Engineer: The target is a DNA-binding MarR family transcriptional regulator from Catenuloplanes.

Target sequence: MASDRDPDVAAAVDAAADGLLTAFDDDLPQPLSASQLRAVLALESLPGGVNLRGLADRLGVVLSSASRLSDRLVAAGLLDRRQSDADRREVLVRLSPSGRRFLAEMRARRRERLARVLARMTPDDRAALRRGLEAFREAAD

Starting nanobody, numbered sequentially along its chain: QVQLVESGGGLVQPGRSLRLSCAASGYTFPIIYMAWYRQAPGKQRELVASILGNVFTNYADSVKGRFTISRDNGKNTVYLQMNSLKPEDTAVYYCNVNFSSYWGQGTQVTVSS

Predicted complex (target, then binder):
Amino acid sequence: MASDRDPDVAAAVDAAADGLLTAFDDDLPQPLSASQLRAVLALESLPGGVNLRGLADRLGVVLSSASRLSDRLVAAGLLDRRQSDADRREVLVRLSPSGRRFLAEMRARRRERLARVLARMTPDDRAALRRGLEAFREAAD
Amino acid sequence: QVQLVESGGGLVQPGRSLRLSCAASGYTFPIIYMAWYRQAPGKQRELVASILGNVFTNYADSVKGRFTISRDNGKNTVYLQMNSLKPEDTAVYYCNVNFSSYWGQGTQVTVSS
């Protein structure tokens, strides 16, 4: 009985994830490609920045791809470049102040859409969802 | 105080063109994301086009190839060139900056024979 419901839960989670991806595309489309967004998110956690090789390694792409990505993101104002304090010949890319603002505003808009969906759920179901997501994140560590 | 002023709407026949403008003022920080939305009677507001840093543009499928978003470098003005207009493009058009919850009055576009 309990084992029959575990596959149903996995299917439900998979369907919900799909719904989130399509919802953001239709109603509030991302101005960035998936790879561009991944680059911005990777640099969000690295406030001092990283050189192009470090960025390429984190994204799993070749150096020329990381270079093209960074050039376009710098041109858009999402990233900036600085000299390394440790080696003045080394250039680091990092999330610019405008890039941090863009990402924060994008997240706020995403949360507004989620709030509309959550408002149609009962309080008990919202609490259960929160508990389940917290347990899931800890298990996925 | 933040203000968004849309202009350039009007009544036109199908197949004609219009150019919309939006001037944003009162912002104390850089505006890097600007967008056009539209709302037809009885429908939800929908994204039409967006521009990020004069580098990345995005368009709704229904307007690709007909509409072009642009902005002046260093200015807080965004434009929407609308070519080959169709009756289904009839709506109030709004601009938005930096995903703000503030909306101006919009500009009416009516495409009718």

Analyst: All structures and binding outcomes here are computed predictions, not laboratory measurements.

Engineer: The first trial changes the binder by V55→Y + N58→I + F99→D. What happens?

Analyst: In CDR2, V55 rests on target A75 and A76, and N58 grazes target Q30. In CDR3, F99 lies against target F102, E105, M106 and R109. The variant comes out far behind in the prediction, with no reliable pose. A charge beside that hydrophobic patch may be costly, but no swap is isolated.

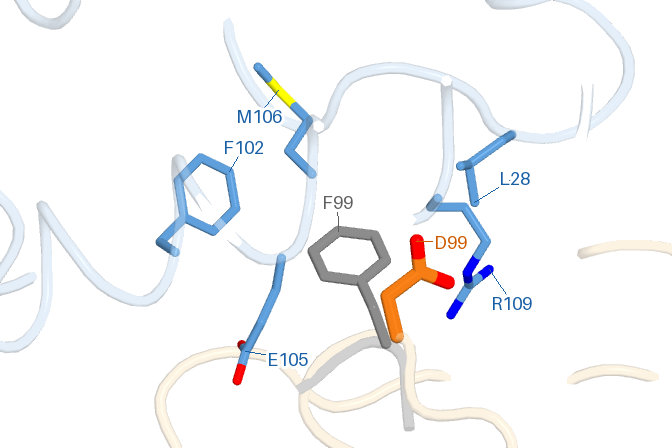
F99→D is overlaid on the earlier pose near target F102, M106 and R109, with the old side chain gray, the new orange and the target blue. The close-ups each come from a single predicted structure, whose polar contacts are dashed; the discussion ignores those that don't recur across predictions.

Engineer: What about Y33→F + S50→R + F56→L?

Analyst: Y33 in CDR1 touches target P31 and F102. In CDR2, S50 skims target P31, while F56 covers target L32, Q36, R72, L73 and A76. The combination is predicted to be damaging, and its placement is uncertain. Lost aromatic coverage or crowding by arginine could contribute.

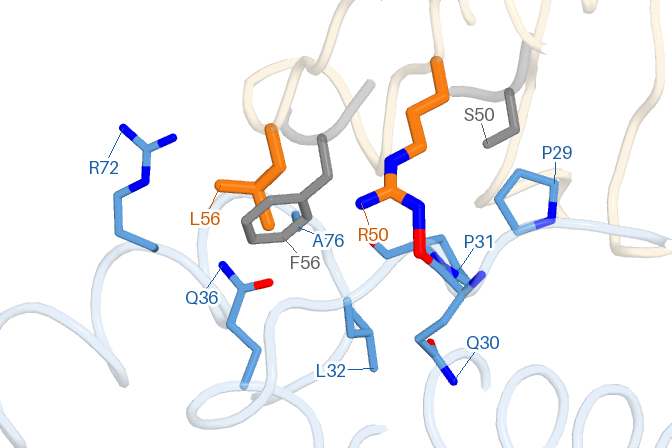
F56→L and S50→R appear with target P31, L32, R72 and A76.

Engineer: And F29→E + I32→F + F99→G?

Analyst: In CDR1, F29 leans on target R101, and I32 brushes target L78, S98 and F102. F99 fills the patch around target M106. This falls far behind in the prediction, without a dependable pose. Removing the F99 ring is a plausible cause.

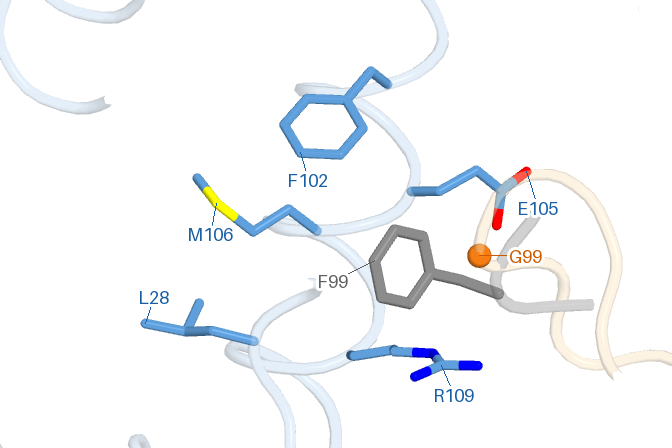
F99→G is shown beside target F102, E105, M106 and R109.

Engineer: What does Y33→D do alone?

Analyst: It replaces the ring lying on target P31 and F102, and is predicted to be severely damaging. No convincing pose emerges. Those nonpolar neighbours probably suit an aromatic face much better than a short, charged side chain that prefers water.

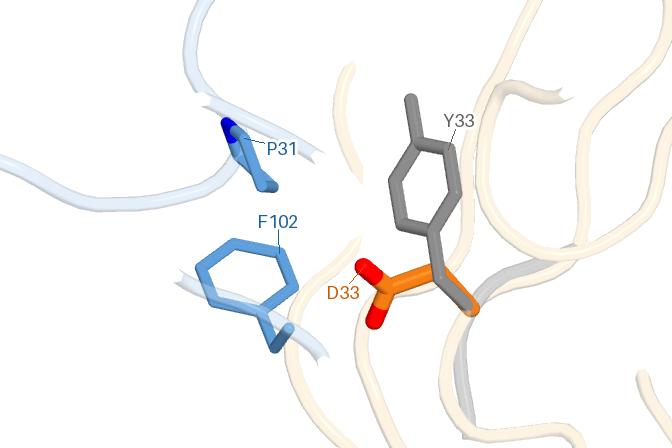
Y33→D is overlaid on the earlier pose beside target P31 and F102.

Engineer: How about F29→E by itself?

Analyst: F29 rests against target R101, and the swap is predicted to be tolerated, with no clear change. Glutamate keeps that contact and adds a salt bridge, which may compensate for the lost ring. The starting sequence remains the working design.

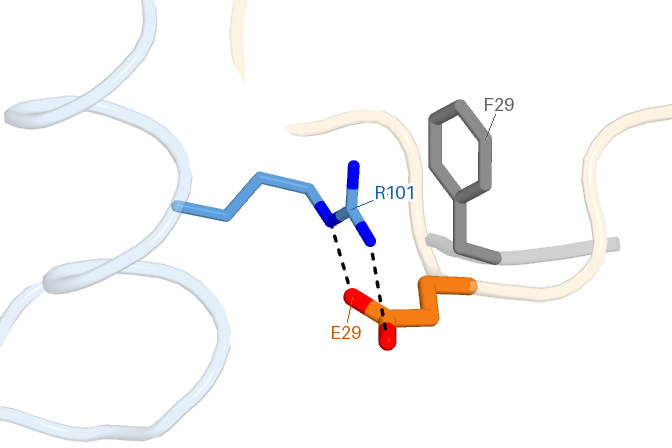
F29→E is drawn with target R101.

Engineer: What comes of L52→M + G53→L + F99→L?

Analyst: In CDR2, L52 nestles among target P31, L32, L78 and F102, and G53 just reaches target A75 and A76. F99 sits on the helix carrying target M106. The variant lands far behind in the prediction and cannot be placed reliably. Leucine may not fit where glycine was, though the swaps cannot be separated.

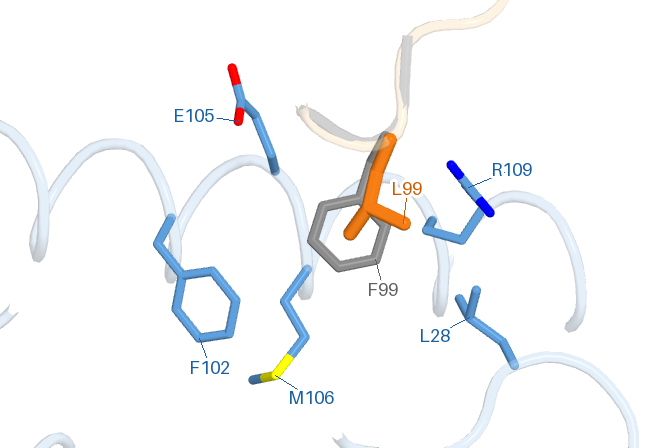
F99→L is overlaid on the earlier pose near target F102, M106 and R109.

Engineer: How does N58→V fare?

Analyst: N58 only grazes target Q30. Valine comes out ahead in the prediction and joins the working design. It settles against target P31, while binder Y33 gains a hydrogen bond to the backbone of target P29. A small nonpolar group probably suits the proline ring better than an amide does.

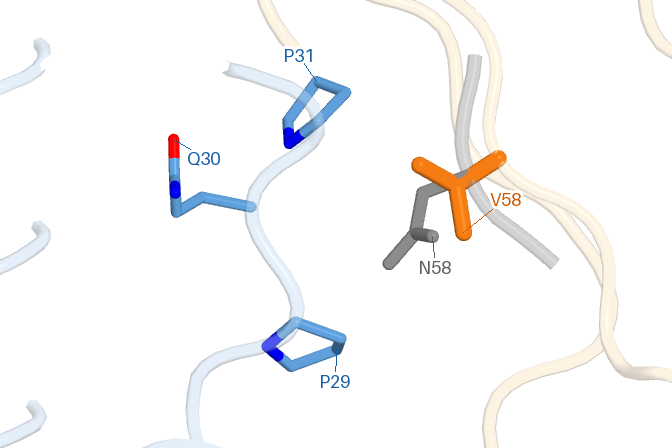
N58→V appears beside target P29, Q30 and P31.

Engineer: From there, what about F29→H + F56→L?

Analyst: F29 contacts target R101, and F56 spans target P31, L32, Q36, R72, L73 and A76. The pair is predicted to be damaging. Histidine keeps R101, but leucine retains only R72 and A76, and binder Y33 loses its hydrogen bond. Reduced coverage may outweigh the contacts binder F99 gains with target P29 and R109.

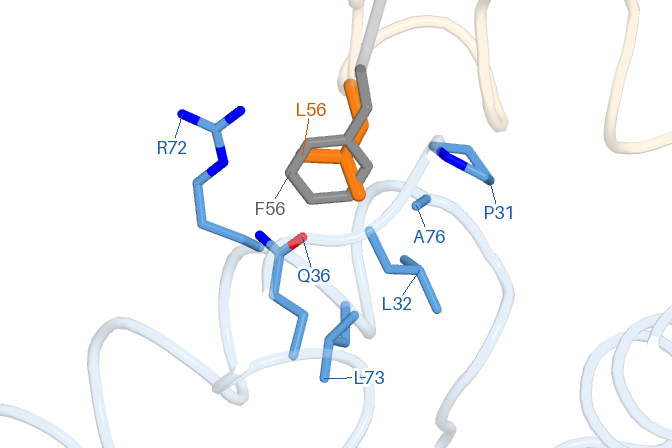
F56→L is shown among target P31, L32, Q36, R72, L73 and A76.

Engineer: And F99→W?

Analyst: In the working design, F99 touches target F102, M106 and R109. Tryptophan comes out behind in the prediction. It reaches target L28, Q30 and E105 and hydrogen-bonds to the backbone of target P29, but leaves M106. With those gains, the contacts do not clearly explain the setback.

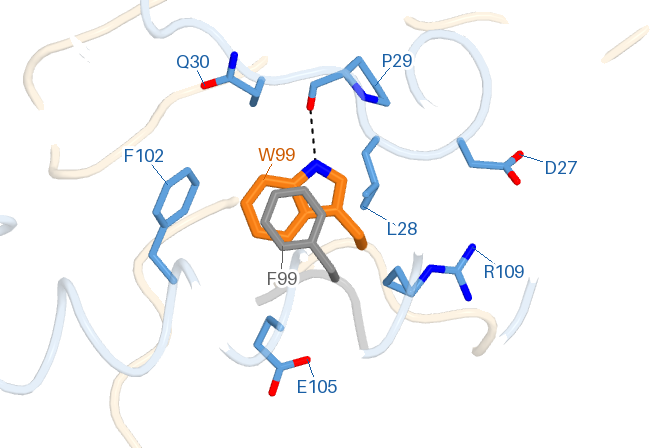
F99→W is drawn with target L28, P29, Q30, F102 and R109.

Engineer: What about F29→S + N96→W + F99→W?

Analyst: F29 meets target R101 and F99 the patch around target M106, while N96 in CDR3 has no stable partner. The set is predicted to be damaging. Both tryptophans reach target P29, and W99 keeps M106, but serine scarcely meets R101. That weakened contact may contribute.

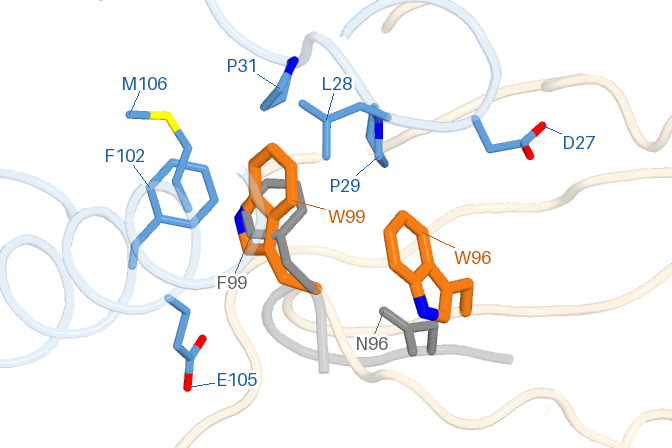
F99→W and N96→W appear near target L28, P29, F102 and M106.

Engineer: What does F29→S do alone?

Analyst: It removes the ring beside target R101 and comes out behind in the prediction. Serine still touches R101. Since glutamate is tolerated earlier, the arginine may favor either a broad surface or an opposite charge, and serine offers neither.

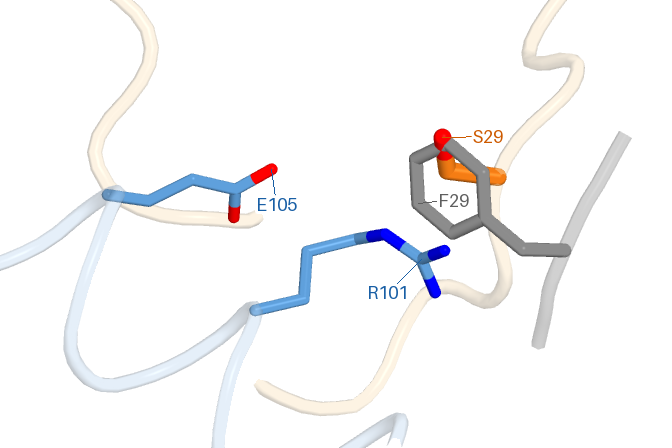
F29→S is shown with target R101 and E105.

Engineer: How about S50→K + V55→I?

Analyst: S50 lightly contacts target P31, and V55 lies on target A75 and A76. This is predicted to be severely damaging, leaving no trustworthy pose. Both trials with a long, positive residue at binder position 50 lose ground, suggesting limited room, although neither isolates it.

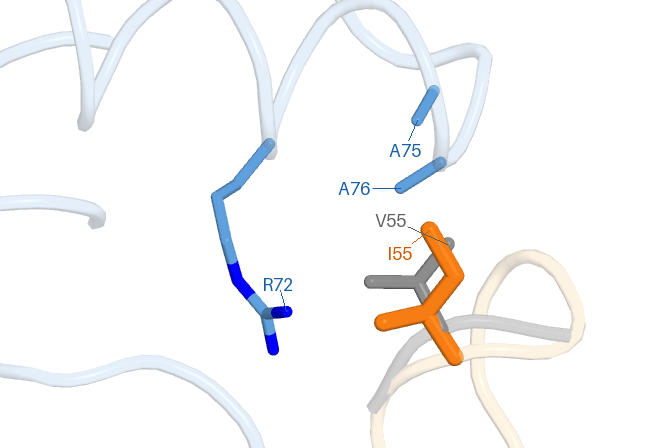
V55→I appears beside target R72, A75 and A76.

Engineer: And F99→L alone?

Analyst: F99 rests on target F102, M106 and R109. Leucine comes out about level in the prediction and is not carried forward. It keeps F102 and M106, and its backbone hydrogen-bonds to R109, although binder Y33 and L52 lose some contacts with the target's P29 to L32 stretch. A nonaromatic hydrophobic residue apparently suffices here.

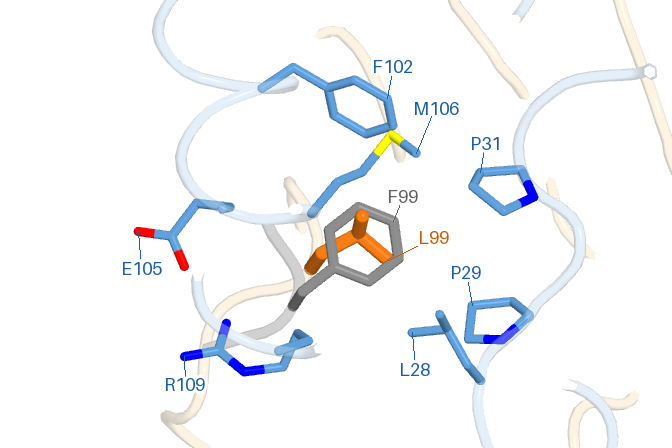
F99→L is drawn near target F102, M106 and R109.

Engineer: What happens with I32→L + F99→W?

Analyst: Binder I32 sits on target L78 and S98, and F99 on target F102, M106 and R109. The pair is predicted to be advantageous and enters the working design. Both positions keep those partners. W99 adds target L28, P29 and Q30, with hydrogen bonds to the P29 backbone and R109, while binder Y33 also settles against P29 and Q30. Tryptophan alone falls behind, so leucine matters here, perhaps by subtly changing how the binder sits.

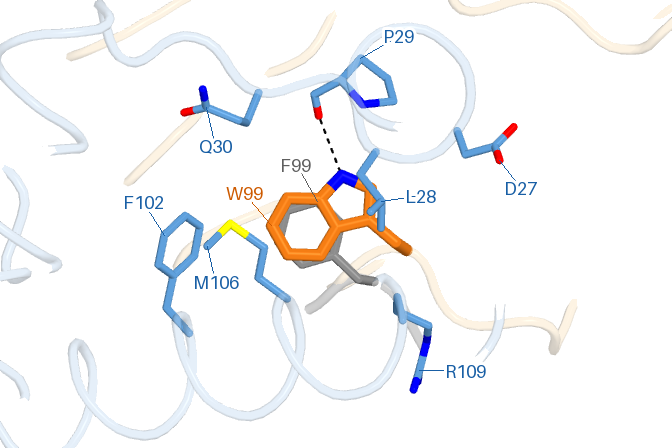
F99→W is shown among target L28, P29, Q30, F102, M106 and R109.

Engineer: What about binder L32→I + F56→Y + S101→I?

Analyst: Binder L32 touches target L78 and S98, F56 covers its broad patch including target R72 and A76, and S101 in CDR3 has no steady partner. The trio comes out ahead in the prediction and becomes the working design.

The pose shifts. Restored I32 adds target G77 and F102, Y56 keeps only R72 and A76, and I101 reaches target R109 and E112. Binder G26 and Y27 gain hydrogen bonds to target R101 and E105 respectively, while binder Y33 releases target P29 and Q30. Wider contact along the target helix may outweigh the losses, but no single swap can take the credit.

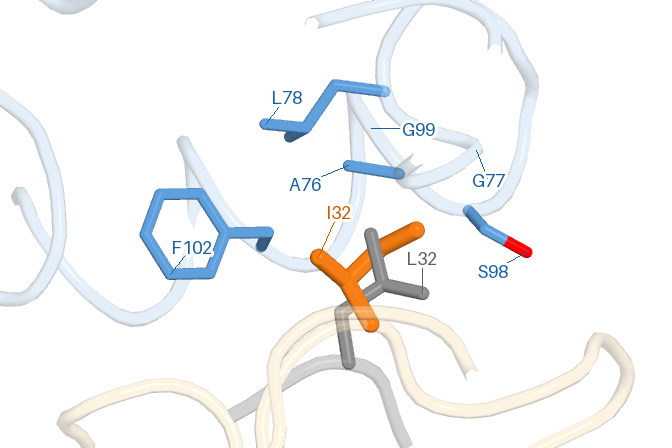
Binder L32→I appears with target G77, L78, S98 and F102.

Engineer: How does W99→G fare?

Analyst: W99 spans target L28 through P31, M106 and R109, hydrogen-bonding to the backbone of L28 and P29. Glycine is predicted to be severely damaging. It makes only a backbone hydrogen bond to R109, and binder G26 and Y27 lose target R101. New contacts elsewhere apparently cannot replace a side chain bridging loop and helix.

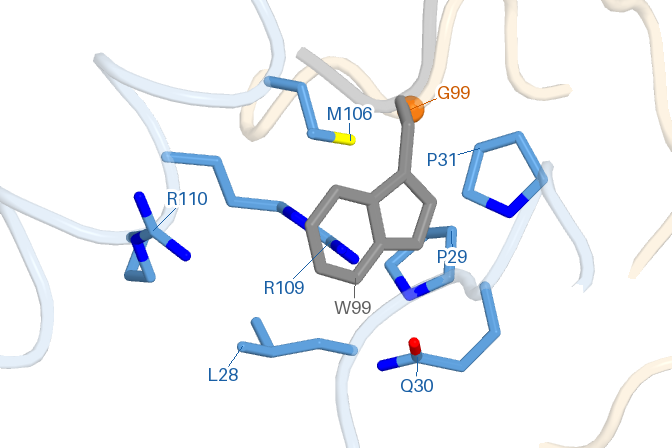
W99→G is drawn beside target L28, P29, P31, M106 and R109.

Engineer: And Y56→Q + N96→Q + W99→Y?

Analyst: Y56 lies on target R72 and A76, N96 brushes target L28, and W99 forms that bridge. The variant comes out behind in the prediction. Binder Q56 merely skims target P31 and Q36, and binder Q96 finds no lasting partner. Y99 touches target P31, F102 and M106 without the loop hydrogen bonds. Losses at both aromatic sites may contribute.

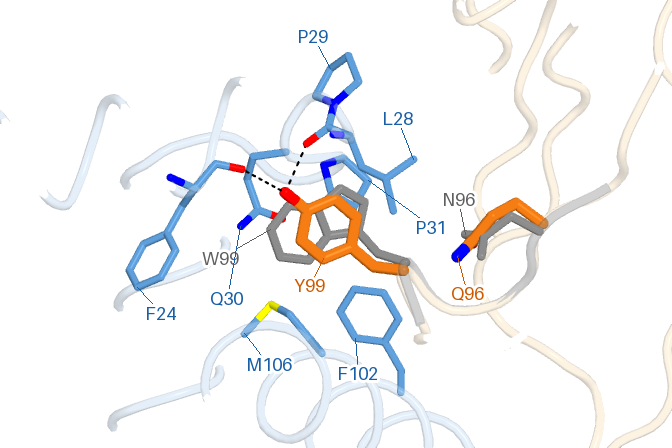
W99→Y and N96→Q appear near target L28, P31, F102 and M106.

Engineer: What does S100→H do?

Analyst: S100 in CDR3 sits against target E105. Histidine falls far behind in the prediction. It moves to target L28 and hydrogen-bonds to the backbone of target P29, while binder G26, Y33 and N98 lose contacts with target R101, F102 and E105 respectively. The larger side chain probably disturbs the fit along the helix.

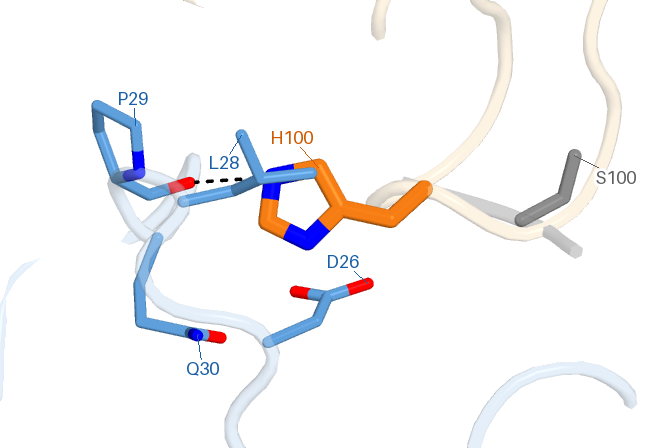
S100→H is shown near target D26, L28, P29 and Q30, with the old binder overlaid on the new pose.

Engineer: Which design is best overall?

Analyst: The working design with F56→Y + N58→V + F99→W + S101→I, which comes out far ahead of the start in the prediction and has a confidently modelled interface.

Final sequence: QVQLVESGGGLVQPGRSLRLSCAASGYTFPIIYMAWYRQAPGKQRELVASILGNVYTVYADSVKGRFTISRDNGKNTVYLQMNSLKPEDTAVYYCNVNWSIYWGQGTQVTVSS

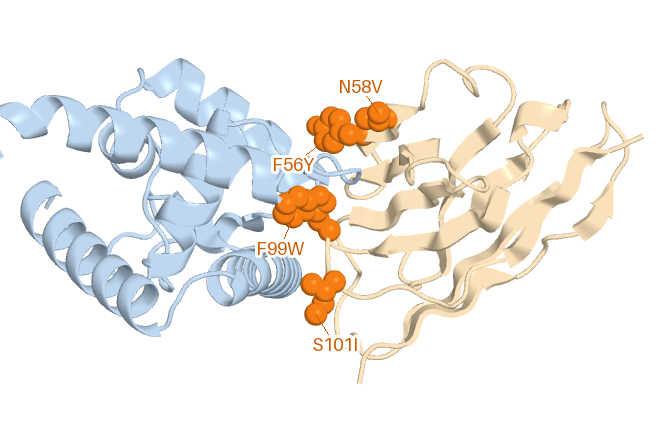
The final complex shows the target in pale blue and the binder in pale orange, with side chains that differ from the start as orange spheres.

Engineer: What does this target want from a binder?

Analyst: The predictions favor covering both the target's L28 to L32 loop and its helix face from S98 to E112. Binder position 99 needs hydrophobic bulk. Tryptophan can bridge the two surfaces, although its advantage depends on accompanying swaps. Around it, the favored binder has aromatics at 33 and 56, aliphatic residues at 32, 52, 58 and 101, and a small serine at 100. Support for 52, 56 and 101 comes only from combined swaps.

The predictions disfavor aspartate at binder position 33, glycine at 99, histidine at 100 and, in the earlier pose, serine at 29. Long, positive residues at 50 are also suspect. Added contacts alone do not ensure a better predicted binder, so each swap has to be judged by how the whole interface settles.